# How a minibinder meets a DUF6950 protein

The starting design is a 64-residue helical minibinder that lays its first helix across strands and loops of the target, a DUF6950 domain-containing protein from Hyphomicrobiales. All structures and binding outcomes here are computed rather than measured.

Target sequence: MTELTRLPNWRSRFEAAIDEIKFVPFDWAEQHDCGPGLAGRLVYAITGEDLTVKYQGKYKTAEGALKVMKKAGFDNLADLVASFLPEIHPSEASLGDIVAYEMDSPFGFALGVVNGERVFVLRPEGVGTMDLLKAKRAFKVG

Starting binder: SADEEFLIFQLQFNLAFIMSVGRKKASKKNIERVARLVAKASRLYPGNPEVQELRRQFQEFLAQ

Computed backbone of the complex, before any changes:
Amino acid sequence: MTELTRLPNWRSRFEAAIDEIKFVPFDWAEQHDCGPGLAGRLVYAITGEDLTVKYQGKYKTAEGALKVMKKAGFDNLADLVASFLPEIHPSEASLGDIVAYEMDSPFGFALGVVNGERVFVLRPEGVGTMDLLKAKRAFKVG
Amino acid sequence: SADEEFLIFQLQFNLAFIMSVGRKKASKKNIERVARLVAKASRLYPGNPEVQELRRQFQEFLAQ
């Protein structure tokens, strides 16, 4: 469990980070996925803490990512996030917090980062949005 | 609609997964999951261009 504190200028850093990754395509080989590429990048922008350090360069494919998660002792992506961040009810999630959408997939969940009533999610072509009300789990960032 | 966008998101995620694994290595279970999502999305939202494109990509994947 990591205790995080938001930087004084976290809002401008958040906006700049979204602008940086907005059109960057999803890419397993670069770890530009919903974990390191989206959630991890935005947590770093908000807090200055890089929670993805031990996963950098550890996989280059979807199958590799799944193996890394399983080897770390997690059966799904939301439980992995829960190992880093305090879990909260989705109704309490606010700008910059992380949410998890239940997915019928080997990862069990996909991550998003709250931006008001919409949530940033990572699609193949870059950052898109999703309805916050569909989120099943949420995690506090700072 | 929120249901439409969420179903499309599920389909996109799962299709991207099997495409990255490759036709020869992708499990039958995961391929069948995408097939079910394509069928459901095509039934519920047949006129949606994103659904039509995702169906085309899946058909191309199967042909490999």
């Amino acid at each position: 469990m990591t205790e995080l504190t938001r930087l004084p200028n976290w809002r401008s850093r958040f906006e700049a980070a979204i602008d940086e990754i907005k059109f960057v395509p999803f890419d397993w080989a670069e770890q530009h996925d919903c974990g390191p590429g989206l959630a991890g990048r935005l947590v770093y922008a908000i807090t200055g803490e890089d929670l993805t350090v031990k996963y950098q360069g550890k996989y280059k494919t979807a199958e590799g990512a799944l193996k890394v998660m399983k080897k770390a002792g997690f059966d799904n992506l939301a439980d992995l996030v829960a190992s880093f961040l305090p879990e909260i009810h989705p109704s309490e999630a606010s700008l910059g917090d992380i949410v998890a959408y239940e997915m019928d997939s080997p990862f069990g969940f996909a991550l998003g980062v709250v931006n008001g009533e919409r949530v940033f999610v990572l699609r193949p072509e870059g950052v898109g949005t999703m309805d916050l009300l569909k989120a099943k789990r949420a995690f506090k960032v700072g | 609609s929120a249901d439409e966008e969420f179903l499309i998101f599920q389909l996109q995620f799962n299709l991207a997964f099997i495409m990255s694994v490759g036709r020869k290595k992708a499990s039958k279970k995961n391929i069948e999951r995408v097939a079910r999502l394509v069928a459901k999305a095509s039934r519920l939202y047949p006129g949606n261009p994103e659904v039509q494109e995702l169906r085309r990509q899946f058909q191309e994947f199967l042909a490999q």

Along helix 1, binder Phe6, Phe9, Phe13 and Phe17 cover a largely hydrophobic strip running from target Tyr101 and Met130 to Pro106 and Phe107. Binder Glu5 pairs with target Arg118, while Arg33 reaches from helix 2 to target Asp104. Below, mutations are always in the binder, residues numbered above 100 are always the target's, and the parent sequence is the best design so far.

## Helix 1 against the target's strands

Trial 1, Glu5Asp + Ser20Tyr, is predicted to diminish binding. The shorter Asp5 pairs with Arg118 and Arg123 but gives up Met130 and a hydrogen bond to the Asp131 backbone. Tyr20 rests against target Trp28 and Thr61 and bonds to the backbone of target Lys60. Either mutation could be responsible.

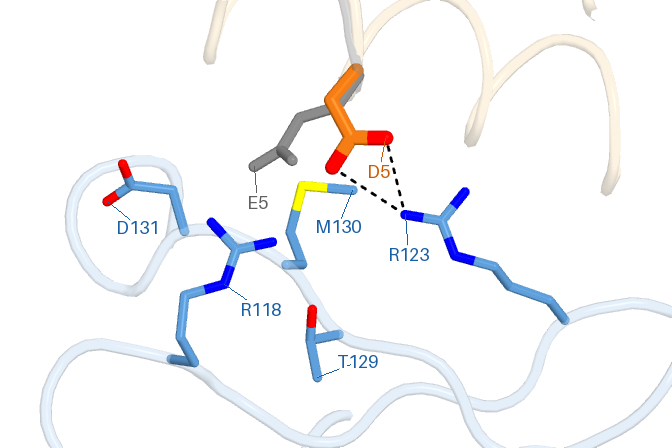
Glu5Asp, with the old side chain gray, the new one orange, and target Arg118, Arg123, Met130 and Asp131 blue. Only one of the repeated predictions is pictured each time, with dashes for its possible hydrogen bonds; the description keeps to bonds found in a majority of the models.

In trial 2, Ala2Leu + Phe6Leu is expected to reduce affinity. Leu2 keeps alanine's contact with Asp131 and adds Lys134, while Leu6 holds Tyr101 and Lys134 but lacks the ring's contact with Met130.

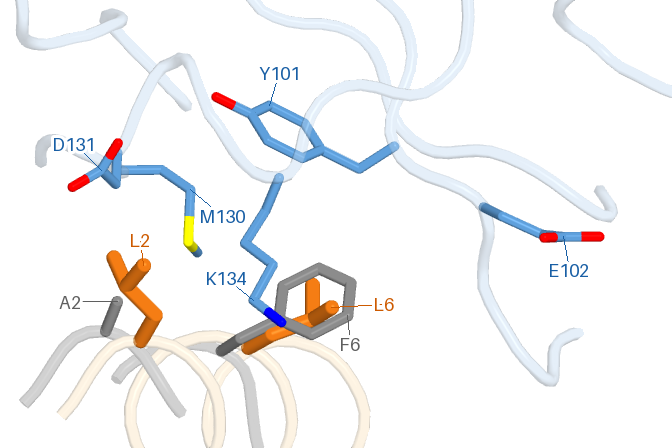
Ala2Leu + Phe6Leu beside target Tyr101, Met130, Asp131 and Lys134.

Trial 3 makes Phe6Leu alone, and predicted binding is improved. This time leucine keeps Tyr101 and Met130 and releases Lys134. Elsewhere, binder Phe13 reaches target Trp28, Phe17 reaches target Glu63, and binder Arg36 pairs with Asp104. The comparison points to Leu2 as the previous trial's liability, perhaps through its bulk. Phe6Leu is carried forward.

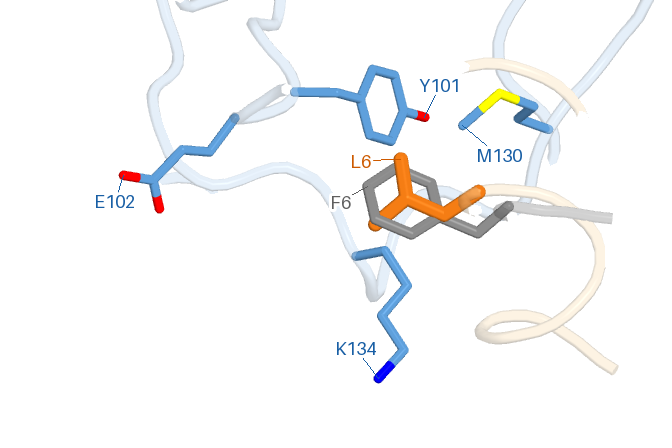
Phe6Leu beside target Tyr101, Met130 and Lys134.

Ala2Lys + Phe9Val, trial 4, is predicted to be severely damaging, and the binder can no longer be placed reliably. Phe9 normally sits among Met103, Ala110, Val121, Arg123 and Met130, a space valine probably underfills. Lys2 might also bring positive charge near Lys134.

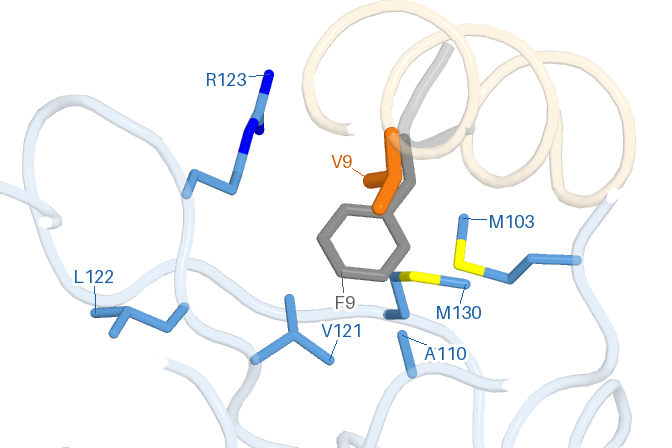
Phe9Val with target Met103, Ala110, Val121 and Met130.

## The Asp104 loop and the Trp28 patch

With Gln10Phe + Arg33Lys in trial 5, predicted binding is sharply reduced. Lys33 preserves the salt bridge to Asp104 but loses Ser105. Phe10 still touches Met103, yet cannot make glutamine's hydrogen bond to the Asp104 backbone, and binder Asn14 also lets go of this loop. A loosened polar network is a plausible cause.

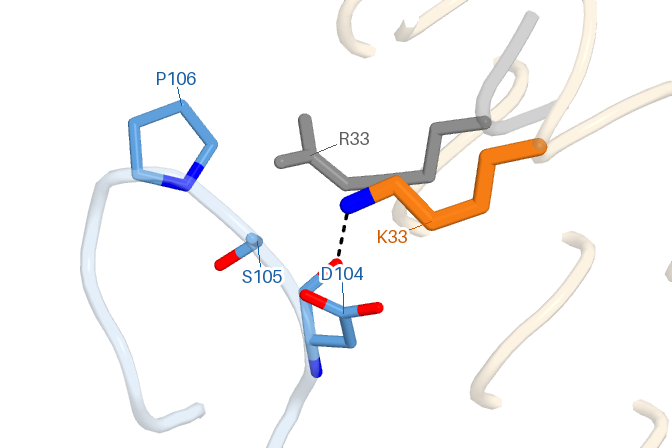
Arg33Lys facing target Asp104, Ser105 and Pro106.

Trial 6, Ser20Asp + Glu32Asp, is predicted to boost binding. Where Ser20 only grazes target Trp28 and Ala62, Asp20 settles against both and hydrogen-bonds to the Ala62 backbone. A carboxylate suits the exposed amides at the start of a helix. Position 32 makes no lasting target contact in either form, so Asp20 is the likelier contributor, though it is not tested alone. Both join the parent sequence.

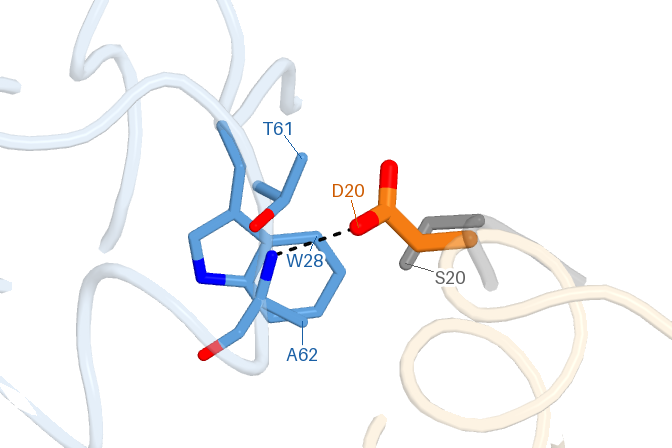
Ser20Asp beside target Trp28, Thr61 and Ala62.

## The Arg118 edge and the aromatic strip

In trial 7, Glu5Ile + Phe17Leu is predicted to impair binding greatly. Isoleucine forfeits the Arg118 salt bridge and the Asp131 backbone bond. Leu17 retains target Ala62 and Pro106 but loses target Trp28, Glu63 and Phe107. Two distant parts of the helix thus shed contacts at once.

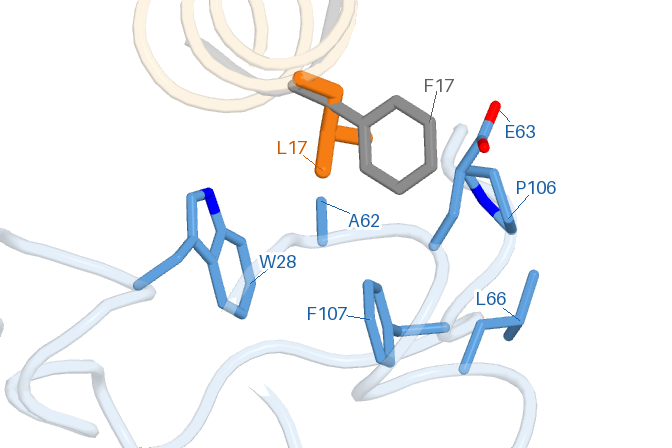
Phe17Leu among target Trp28, Ala62, Glu63, Pro106 and Phe107.

Glu5Asp + Asn14Gln, trial 8, is expected to reduce affinity substantially. Asp5 keeps Arg118 and Met130 but misses the Asp131 backbone. Gln14 reproduces asparagine's contacts with Asp104 and Ser105, yet binder Gln10 loses its bond to that loop and Phe13 leaves target Phe26 and Trp28. The longer amide may be shifting its neighbors.

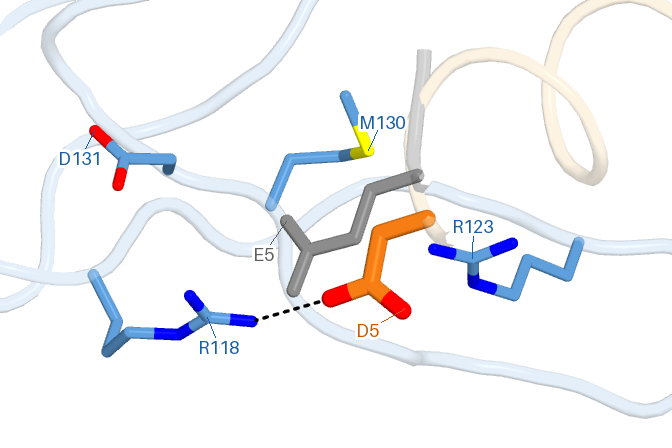
Glu5Asp near target Arg118, Arg123, Met130 and Asp131.

Trial 9, Phe17Tyr + Ser42Val, is predicted to be tolerated, without a gain. Tyrosine keeps the ring's contacts apart from target Glu63, and binder position 42 has no steady partner before or after. The parent sequence stays as it is.

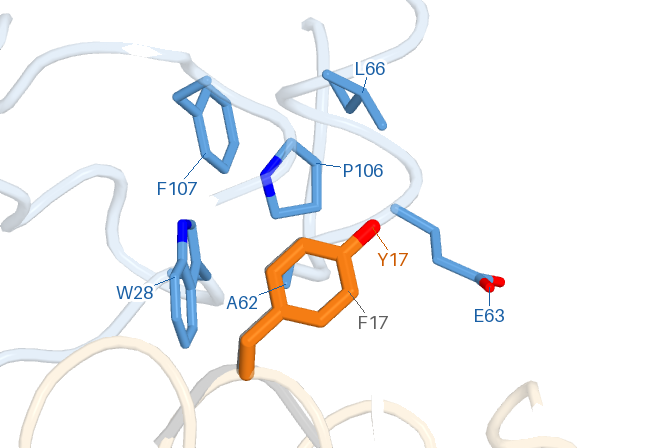
Phe17Tyr among target Trp28, Ala62, Pro106 and Phe107.

For Glu5Asp + Phe13His in trial 10, predicted binding is essentially unchanged, and neither is kept. His13 gives up target Phe26, Trp28 and Phe107 but holds Met103 and hydrogen-bonds to Ser105. Asp5 loses the Asp131 bond while pairing with both Arg118 and Arg123. New polar contacts may offset the losses, and Asp5 evidently does not spoil every design that carries it.

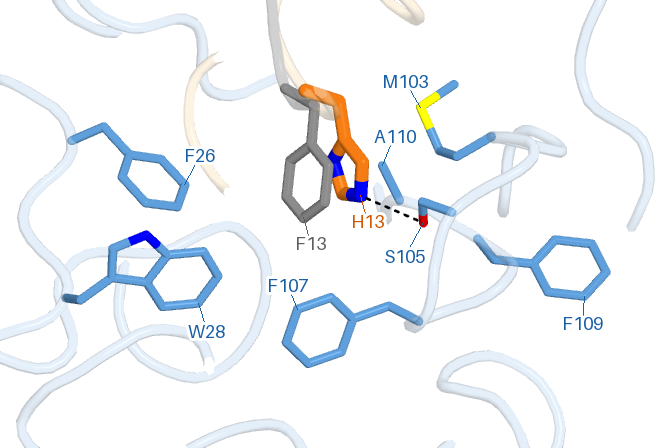
Phe13His with target Phe26, Trp28, Met103, Ser105 and Phe107.

## Around Met103 and Asp104

Trial 11, Gln10Trp + Arg33Met, is predicted to diminish binding steeply. Trp10 lies along Glu102, Met103 and Asp104, and its backbone partner switches from Asp104 to Glu102. Met33 still touches Asp104 but has no charge for a salt bridge. Extra packing apparently cannot replace the original polar arrangement.

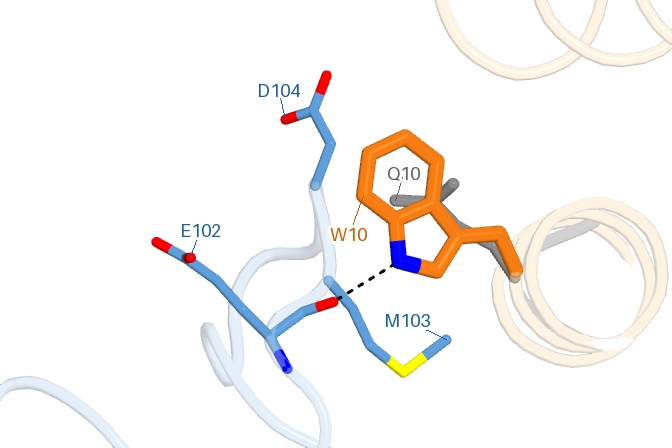
Gln10Trp alongside target Glu102, Met103 and Asp104.

In trial 12, Leu6Glu + Asn14Tyr is predicted to be highly damaging, leaving no trustworthy model of the complex. The parent sequence's contacts suggest two problems: Glu6 would push a charge against hydrophobic Tyr101 and Met130, and Tyr14 would put a large ring where a small amide bonds to the Asp104 backbone.

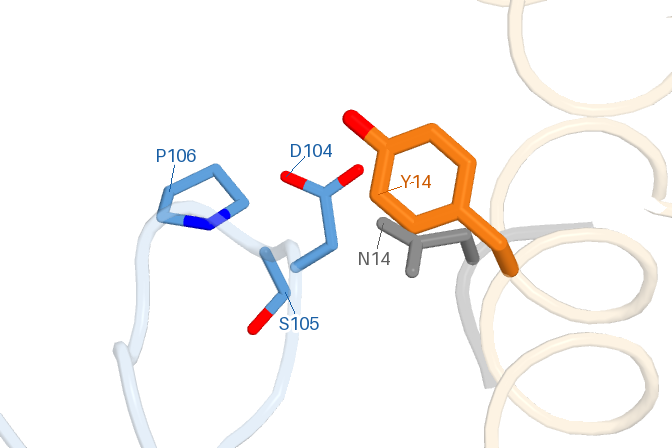
Asn14Tyr with target Asp104, Ser105 and Pro106.

Gln10Met + Val21Arg, trial 13, is expected to reduce affinity. Methionine lies against Met103 and Asp104 as glutamine does, but without the backbone hydrogen bond. Arg21, like valine, touches target Glu63 and forms no salt bridge. The missing bond is a reasonable suspect, although Arg21 may contribute.

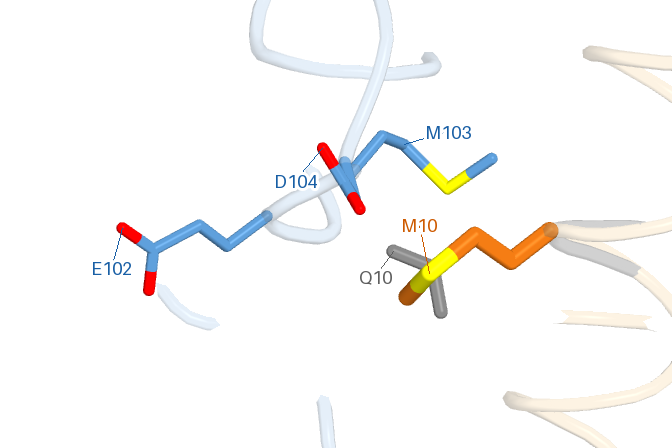
Gln10Met alongside target Glu102, Met103 and Asp104.

## Helix 1 from Asp131 to Trp28

Trial 14, Ala2Glu + Glu5Arg, is predicted to impair binding. Glu2 takes over Glu5's salt bridge to Arg118 and its bond to the Asp131 backbone, but sits near Asp131's own negative charge. Arg5 bonds to the Thr129 backbone, loses Met130 and approaches positive Arg118. Repulsion probably outweighs the recovered contacts.

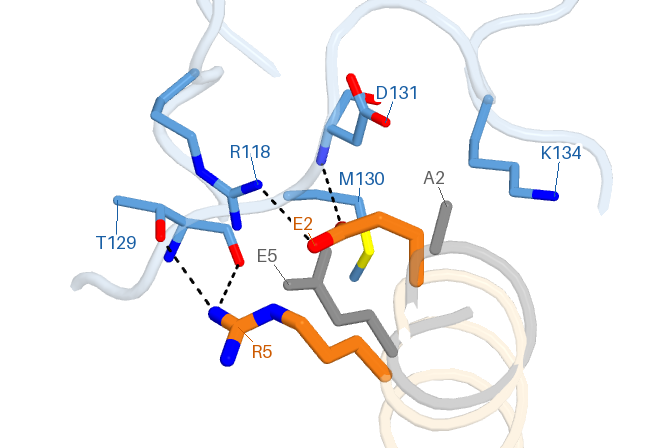
Ala2Glu + Glu5Arg near target Arg118, Thr129, Asp131 and Lys134.

Leu6Phe + Ala16Asn, trial 15, is predicted to be advantageous. The restored Phe6 adds Lys134 to Tyr101 and Met130, and binder Phe9 regains Met103. Asn16 merely brushes target Phe26 and Trp28, whereas alanine rests on Trp28. Since leucine is preferred at position 6 in trial 3, the gain may depend on Asn16 or on the changed background; the contacts do not settle it. Both mutations are carried forward.

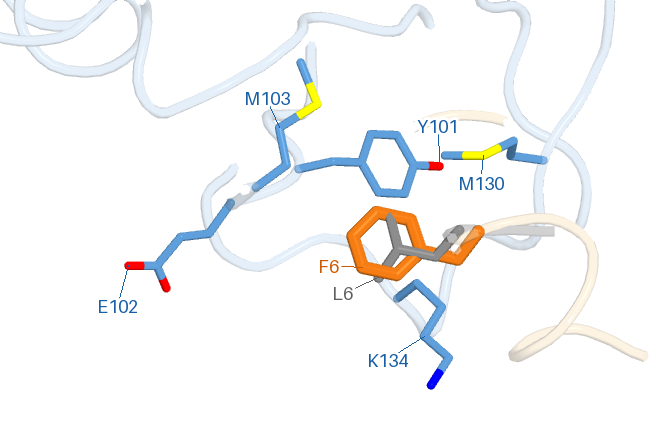
Leu6Phe beside target Tyr101, Met103, Met130 and Lys134.

## The loop from Asp104 to Phe107

With Arg33Gln alone in trial 16, predicted binding is reduced. Glutamine hydrogen-bonds to Asp104, but the salt bridge and Ser105 contact disappear, as does binder Arg36's bridge to Asp104. This suggests that a neutral polar group is an incomplete substitute for arginine here.

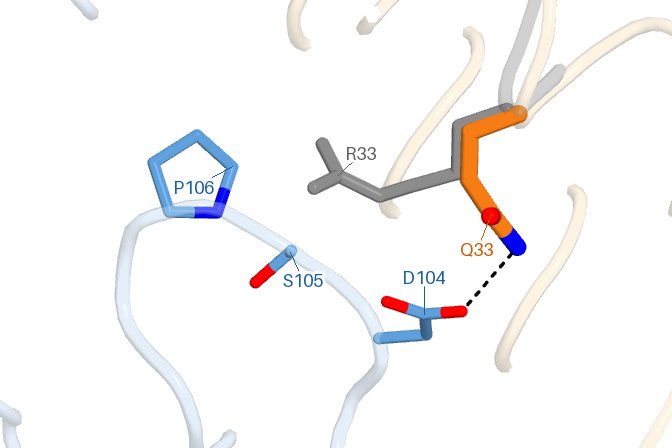
Arg33Gln facing target Asp104, Ser105 and Pro106.

Trial 17, Gln10Trp + Arg33Tyr, is expected to reduce affinity drastically, and no dependable binding arrangement emerges. In the parent sequence, Gln10 touches Met103 and Arg33 pairs with Asp104. Two bulky rings would remove that charge pair and may crowd the loop.

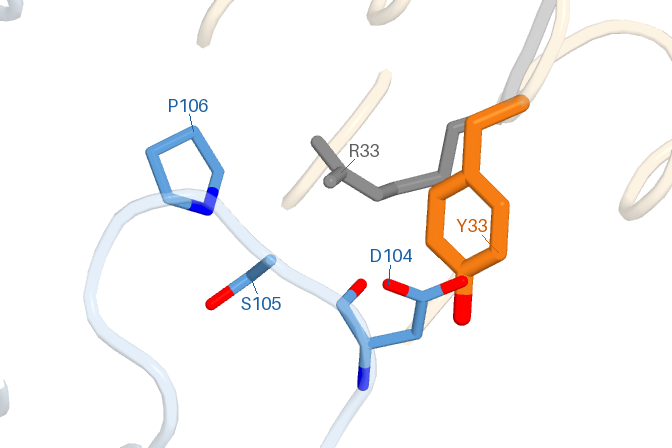
Arg33Tyr, laid onto the earlier design's pose, with target Asp104, Ser105 and Pro106.

Phe17Tyr by itself, trial 18, leaves predicted binding about the same and is not kept. The ring still covers target Ala62, Pro106 and Phe107 while losing target Glu63, so the site seems to accept a hydroxyl without rewarding it.

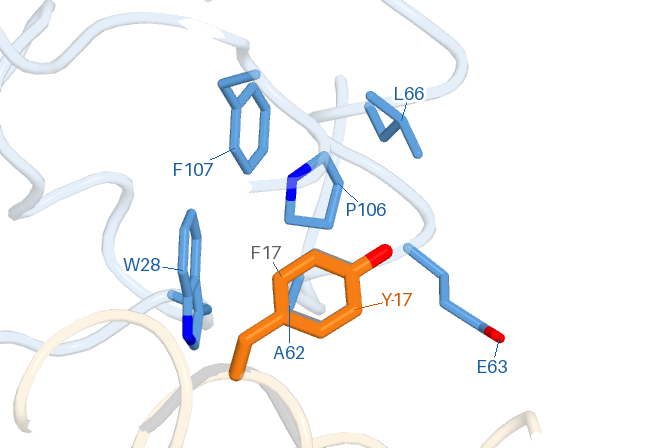
Phe17Tyr among target Ala62, Glu63, Pro106 and Phe107.

## The whole interface

The best design comes from trial 15 and differs from the start by Ala16Asn + Ser20Asp + Glu32Asp. Its interface is modelled with confidence, and its predicted binding is far better than the starting design's.

Final binder: SADEEFLIFQLQFNLNFIMDVGRKKASKKNIDRVARLVAKASRLYPGNPEVQELRRQFQEFLAQ

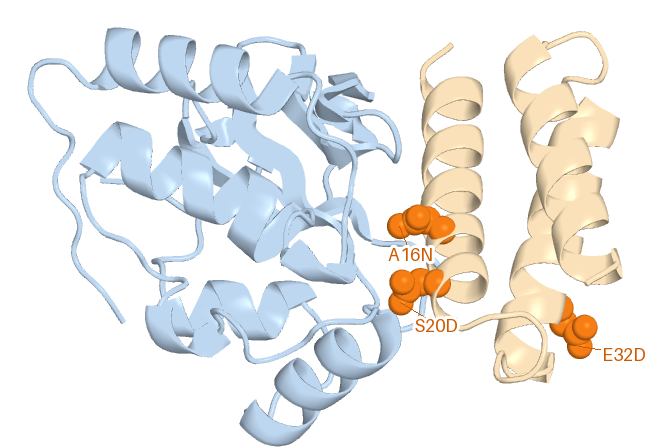
The final complex, with the target pale blue, the binder pale orange and side chains that differ from the start as orange spheres.

The predictions favor a hydrophobic face on helix 1: phenylalanine or leucine at position 6, phenylalanine at 9, and rings at 13 and 17, where histidine (alongside Asp5) and tyrosine, respectively, are tolerated. Around that face, they favor a small residue at 2, an acid at 5 for target Arg118, and Asp20 against the backbone of target Ala62. The target's Asp104 loop is best served by binder Gln10, Asn14 and Arg33, supported by Arg36.

They argue against replacing Arg33 and, with less certainty because these mutations come in pairs, against shrinking Phe9 or Phe17, charging position 6, placing like charges near target Arg118 and Asp131, or swapping the amides at 10 and 14 for larger or greasier side chains.